Student: The target is the corrinoid adenosyltransferase MMAB from Oomycota: MKVYTKTGDKGTSQLFSGERRPKNDAVFKALGDTDELNAHVGLATEWARAASNAFLPPKLEQVQSRLFDVGACVATPLTSAPRSKKNRAGAFDDANVTVLERWIDEMDAELPPLTSFILPSGGGLASTQLHVARAVCRRAERRVVPLAAAGDVDAAVLRYLNRLSDFLFVAARYAALKEGKAETKWQNQNVKPAAATAHAGSGSESDGSDA

The starting minibinder is: MSKELKELLKKIEKEVEKVKKYKLLGRKLEFLENQIKKYSNEEFDKKLAKYIKKELKDFEKSEYPITGLSNMLDNIEDKIIIILPEEYLDKILN

Predicted structure:
């Protein structure tokens, strides 16, 4: 579903609400980052499928569907959209957050504890793509913050994106585990490495994705 | 580890315990505490404690404890990663 159109040379685009805004507007930044996130999740789905992971592809496909719903919410600013469009696209079901939490717990139960920060590479193509998706997810969340603060986006969208970044990290570790691949430890130039080759442990956000 | 940093971490531990049904937060906090012990020194502890105080104030405003704690732990992790390269640069310039 297209959630906005462009008129090209004028530097503005039209929202689902019919409202026109500058292309650099917070709404269009959030839509762009959400769309990019969805594409990365789509690619991760295909890598997980190619690796014969039975758990991740159906869940990642549901995430892609929910990211379309996030986009619809973002494209329908609650303070300015017509009521009929708000009724169709303005709410995001908080149960979607609970679903992510359940899936995280299922994967985390199989994962060893982390003993060191890990690199985003080394765990295979599905794992690596999920690390990329997590970084974009964190950026998308930052784009939505001002929209939620202005009352234009249901706060459940923020909760969803926040939990999704946790899910993507845990899924990246899970994908590496299921492919039998070792996660690579970060070797910080300022300190001596702790234990060699240990890769047991829970989620870390030290994959170097923050810029 | 400094006394101030230990007290701040205990405050975070109490908040994570309130939402212990979401087990990931406990595992993330345990990981971070272990990394803090590993890298602890006077300058590291000072920088991190100042940052954690700010994060705790922001968390107190949060209506959603699990989301607020997840954001706080992510931000603390990011700050740890930033502090370590800064120490390397200081060693080169001195």

Tutor: All structures and binding changes here are computed predictions, not observations.

Student: Binder Ser70 hydrogen-bonds to target Asp166. How does binding shift, if at all, with Ser70Asn?

Tutor: It is predicted to shift upward, so this variant becomes the template. The binder repositions, and Asn70 bonds to both Asp166 and target Asn162. The longer amide probably bridges them better than a hydroxyl can.

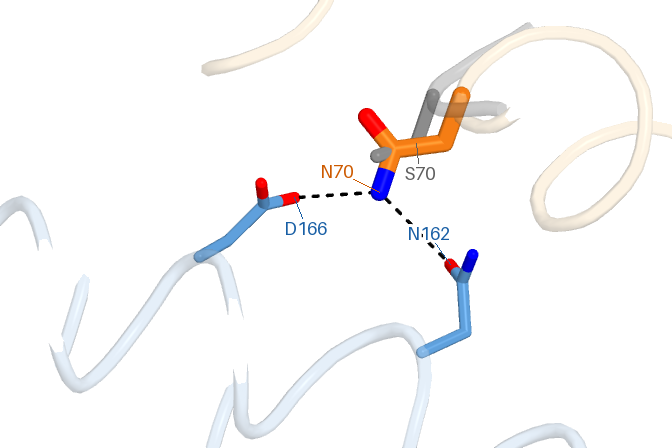
Ser70Asn beside target Asn162 and Asp166, with the old side chain gray, the new one orange and target residues blue. Only one of the repeated predictions is pictured each time, with dashes for its possible hydrogen bonds; a bond that most other predictions lack is treated as absent in the text.

Student: Binder Tyr22 lies against target Glu101, Ile104 and Arg163 and hydrogen-bonds to Asp166, while binder Arg27 forms a salt bridge with target Asp108. Does Tyr22Phe with Arg27Asn improve binding?

Tutor: No, predicted binding is far worse. The pose moves, Phe22 loses Asp166, and Asn27 keeps only a hydrogen bond to Asp108. Either substitution could contribute.

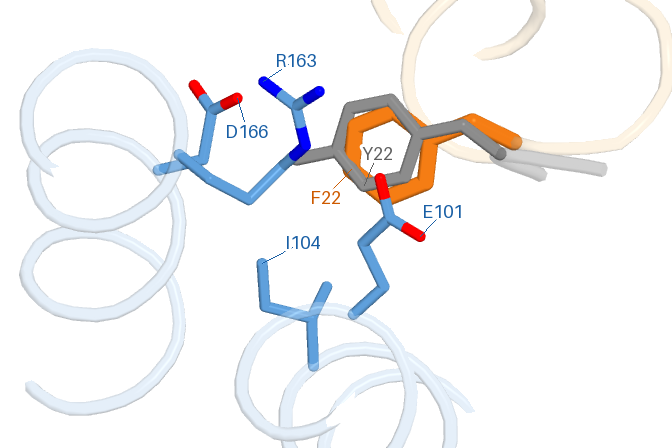
Tyr22Phe with target Glu101, Ile104, Arg163 and Asp166.

Student: Binder Ile66 grazes target Arg163, and binder Asn71 hydrogen-bonds to target Asn162. If we make Ile66Gln and Asn71Tyr, do we lose affinity?

Tutor: Yes, predicted affinity falls. Gln66 gains a hydrogen bond to target Glu101, but Tyr71 gives up Asn162 to rest against target Glu141. That lost bond may matter, though the effects can't be separated.

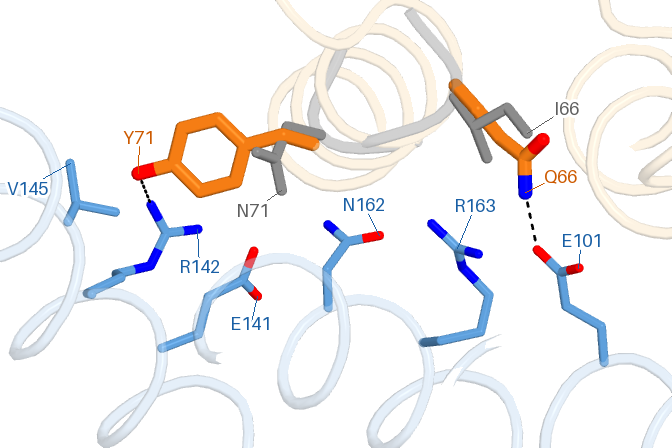
Ile66Gln and Asn71Tyr near target Glu101, Glu141, Asn162 and Arg163.

Student: Binder Leu93 has no steady target contact. How does the Leu93Ile variant compare with the template?

Tutor: It is predicted to bind about as well. Ile93 also stays off the target, which presumably explains why. We keep leucine.

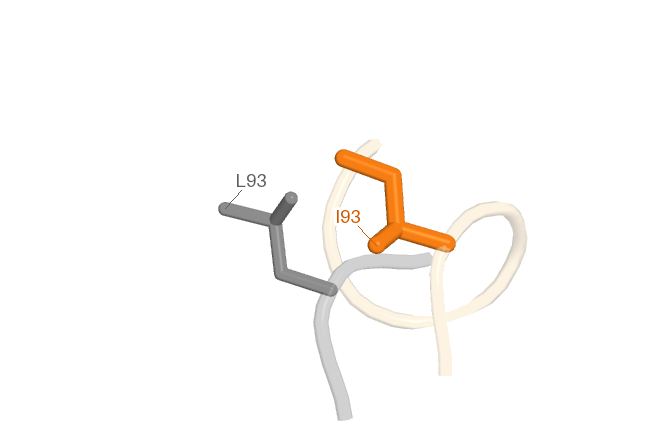
Leu93Ile, with the old binder overlaid on the new pose and no target residue close enough to draw.

Student: Back to binder Tyr22 and its bond to target Asp166. If Tyr22Phe were the only difference, would binding remain the same?

Tutor: No, it is predicted to decrease. The ring still meets target Glu101, Ile104 and Arg163, but contact with Asp166 is gone. That points to the hydroxyl as a real contributor, so tyrosine stays.

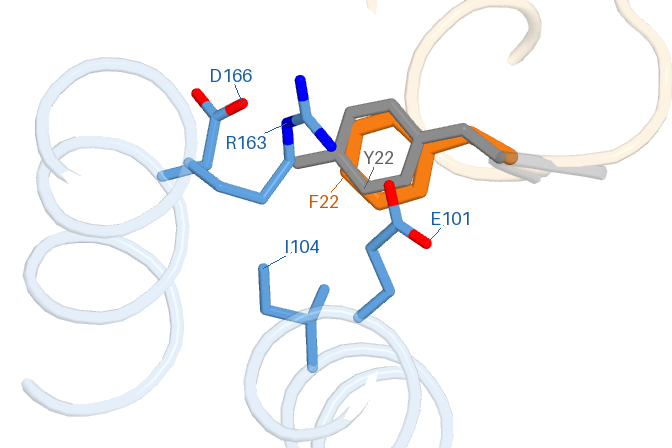
Tyr22Phe alone, among target Glu101, Ile104, Arg163 and Asp166.

Student: Binder Arg27 pairs with the charge of target Asp108 and bonds to its backbone. Does Arg27His strengthen or weaken the complex?

Tutor: Neither, in the prediction. His27 loses the salt bridge but hydrogen-bonds to Asp108, suggesting that a full positive charge is dispensable here. The template keeps arginine.

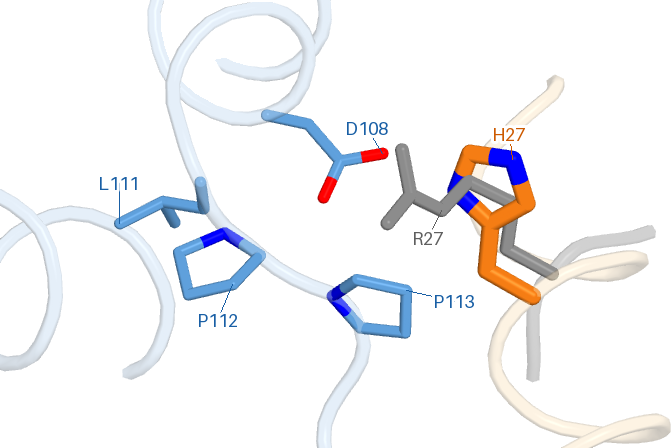
Arg27His near target Asp108, Leu111, Pro112 and Pro113.

Student: Binder Ile66 only brushes target Arg163. How does binding shift with Ile66Phe?

Tutor: Downward, by prediction. Phe66 packs against Arg163, but binder Thr67 loses its hydrogen bond to that arginine, and binder Tyr64 leaves target Arg159 for Ala148 and Leu158. The bulky ring seems to unsettle its neighbors.

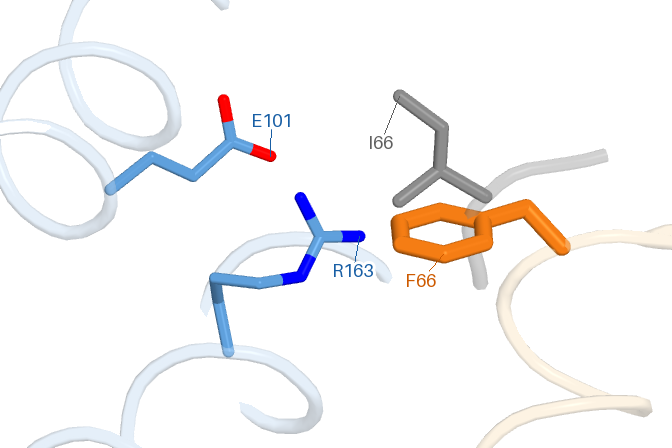
Ile66Phe with target Glu101 and Arg163.

Student: Binder Tyr88 rests on target Gln189 and Asn190. Does Tyr88Phe improve binding?

Tutor: No, it is predicted to be roughly neutral. Phe88 touches the same residues, so the hydroxyl apparently adds little. Tyrosine stays.

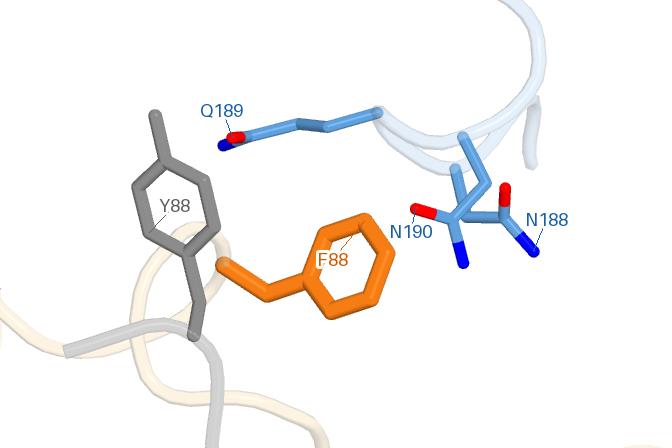
Tyr88Phe by target Asn188, Gln189 and Asn190, with the old binder overlaid on the new pose.

Student: Binder Asn70 bridges target Asn162 and Asp166. If we make Asn70His, do we lose affinity?

Tutor: Yes, predicted affinity falls sharply. His70 still bonds to both, but binder Tyr22, Tyr64 and Thr67 lose contacts with target Ile104, Arg159 and Arg163, respectively. The ring may be too large to let the surrounding interface close.

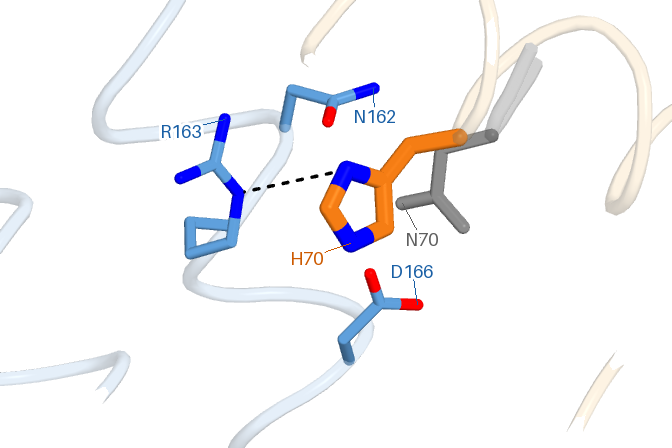
Asn70His with target Asn162, Arg163 and Asp166.

Student: Binder Leu24 touches target Ile104, Asp166 and Val170, and binder Phe31 lies on target Leu114, Ser116 and Phe117. How does the variant with Leu24Met and Phe31Met compare?

Tutor: It is predicted to bind much more weakly than the template. Met24 loses Asp166, and Met31 retains only Phe117. Flexible methionines may fill these sites less snugly, though neither can be singled out.

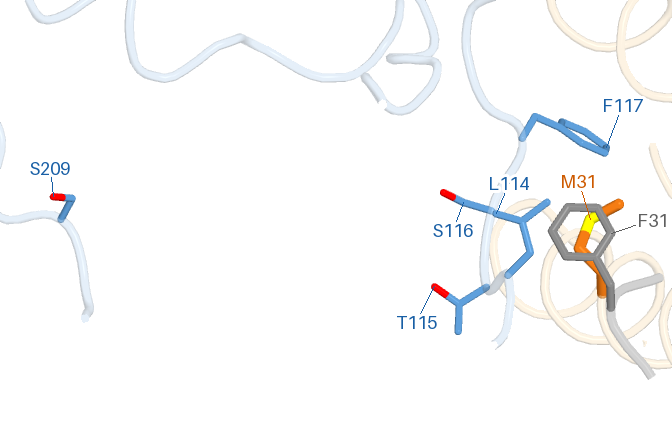
Phe31Met against the target loop from Leu114 to Phe117.

Student: Binder Tyr64 sits against target Ala155 and Arg159. With only Tyr64Phe, would binding remain the same?

Tutor: Yes, predicted binding is about the same. Phe64 keeps both contacts, so the ring probably does the work. The template is unchanged.

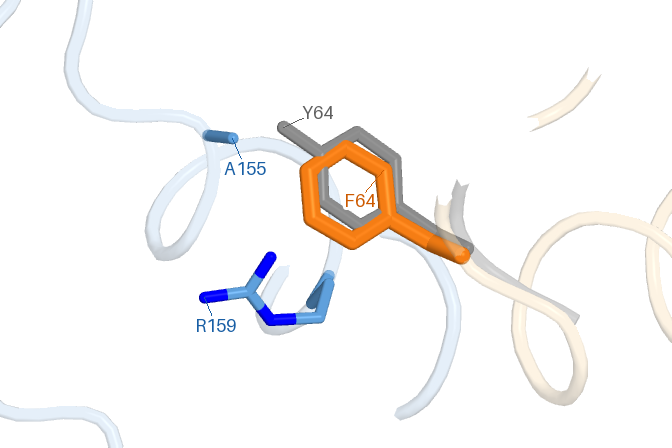
Tyr64Phe with target Ala155 and Arg159.

Student: Binder Phe31 covers the target loop around Phe117, and binder Asn70 links target Asn162 and Asp166. Does Phe31Val with Asn70His strengthen or weaken the complex?

Tutor: It greatly weakens the predicted complex, leaving no reliable pose to read contacts from. Asn70His is already very costly alone. Valine may also cover the loop poorly, but its share is unknown.

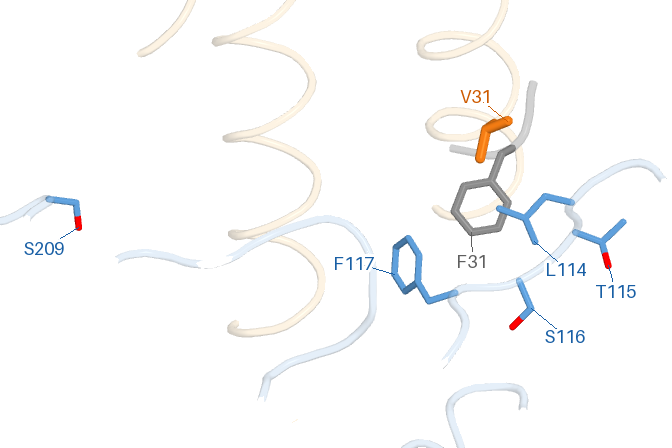
Phe31Val at the target loop from Leu114 to Phe117.

Student: Binder Arg27 and Lys28 form salt bridges with target Asp108 and Asp166, respectively. How does binding shift with Arg27Gln and Lys28Leu?

Tutor: Steeply downward in the prediction, and the binder can't be placed with confidence. Both positive charges are gone. Since position 27 tolerates histidine, I suspect leucine facing the charged Asp166, but no variant isolates it.

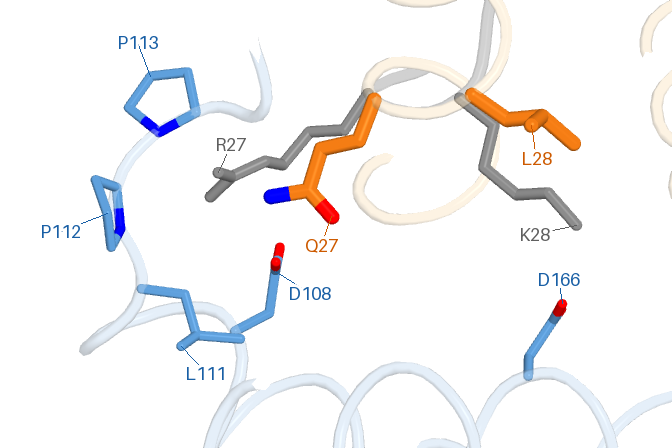
Arg27Gln and Lys28Leu near target Asp108 and Asp166, with the variant overlaid on the earlier pose.

Student: Binder Asn71 hydrogen-bonds to target Asn162. Binder Leu84 touches target Trp186 and makes a backbone bond to Asn190. Does Asn71Ser with Leu84Asn improve binding?

Tutor: Yes, predicted binding improves, and this becomes the template. Ser71 and Asn84 preserve those hydrogen bonds, though position 84 leaves Trp186. As the pose shifts, binder Tyr88 leaves target Gln189 and Asn190, while binder Pro85, Glu86 and Glu87 gain contacts with target Asn188, Lys192 and Asn190, respectively. New backbone pairing there may explain the gain, but neither substitution can take the credit alone.

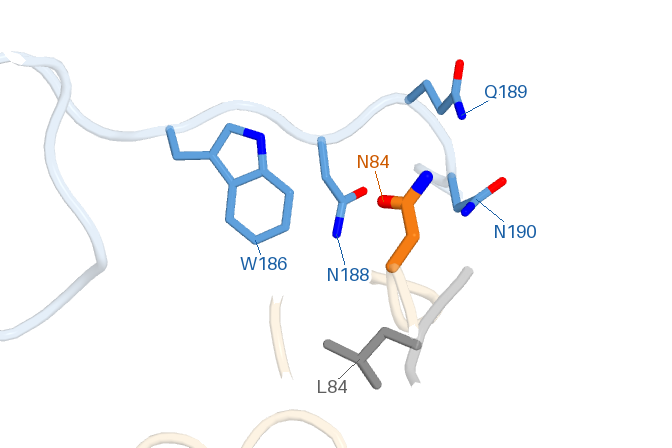
Leu84Asn near target Trp186, Asn188, Gln189 and Asn190.

Student: Binder Leu24 nestles against target Ile104, Asp166 and Val170, and binder Pro85 has a backbone bond to target Asn188. If we make Leu24Phe and Pro85Ala, do we lose affinity?

Tutor: Yes, predicted affinity drops. The binder moves, Ala85 has no steady contact, and Phe24 trades Ile104 and Val170 for target Arg163. Binder Tyr22 also loses its bond to Asp166, perhaps displaced by the new ring.

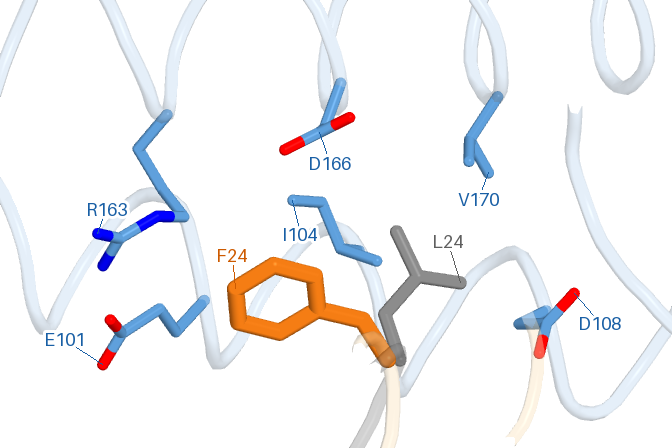
Leu24Phe among target Ile104, Arg163, Asp166 and Val170.

Student: How does Pro85Ala alone, at that contact with target Asn188, compare with the template?

Tutor: It is predicted to bind much the same, so proline stays. Ala85 lets go and binder Glu87 loses its backbone pairing, but binder Asn84 settles against target Trp186 and Asn188, possibly compensating. That makes Leu24Phe the likelier cause of the previous drop.

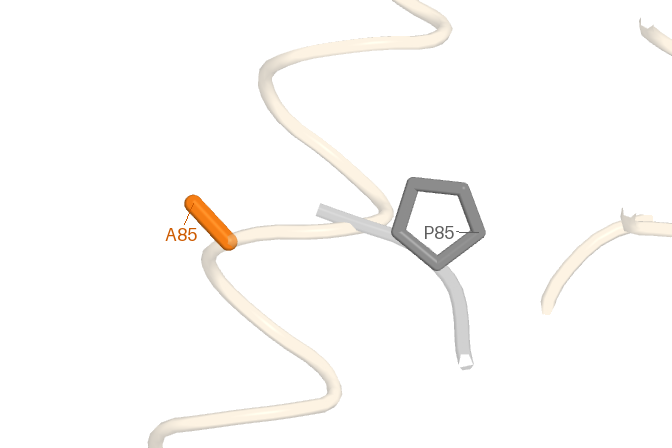
Pro85Ala, with the old binder overlaid on the new pose and no target residue close enough to draw.

Student: Which design is best overall?

Tutor: The one carrying Ser70Asn, Asn71Ser and Leu84Asn, with a confidently modelled interface and far better predicted binding than the start: MSKELKELLKKIEKEVEKVKKYKLLGRKLEFLENQIKKYSNEEFDKKLAKYIKKELKDFEKSEYPITGLNSMLDNIEDKIIIINPEEYLDKILN

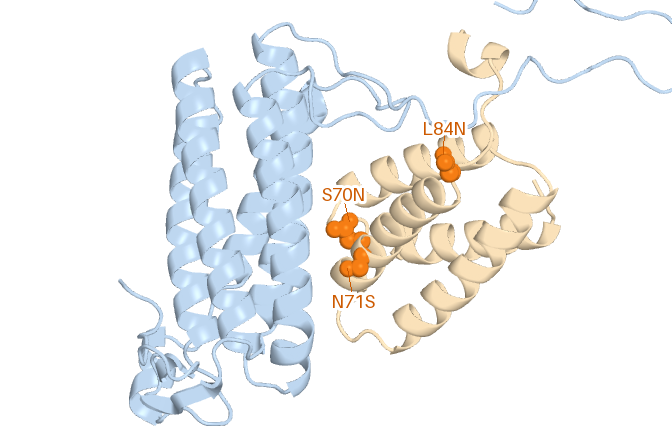
The final complex, with the target pale blue, the binder pale orange and the side chains that differ from the start as orange spheres.

Student: What does this target want from a binder?

Tutor: The predictions favor polar partners around target Asp166 and Asn162: the hydroxyl of binder Tyr22, a compact amide at 70, a small hydrogen-bonding residue at 71, and probably the charge of Lys28. They also favor keeping binder Leu24 against target Ile104 and Val170, and Phe31 on the Phe117 loop, although both change only in paired substitutions.

Binder position 27 accepts arginine or histidine facing target Asp108, and either tyrosine or phenylalanine serves at 64 and, in the earlier pose, at 88. Binder Asn84 accompanies backbone pairing along target Asn188 to Lys192, a region that seems adaptable. Avoid rings at binder positions 66 and 70, and probably 24: even when they touch the target, they tend to cost their neighbors contacts.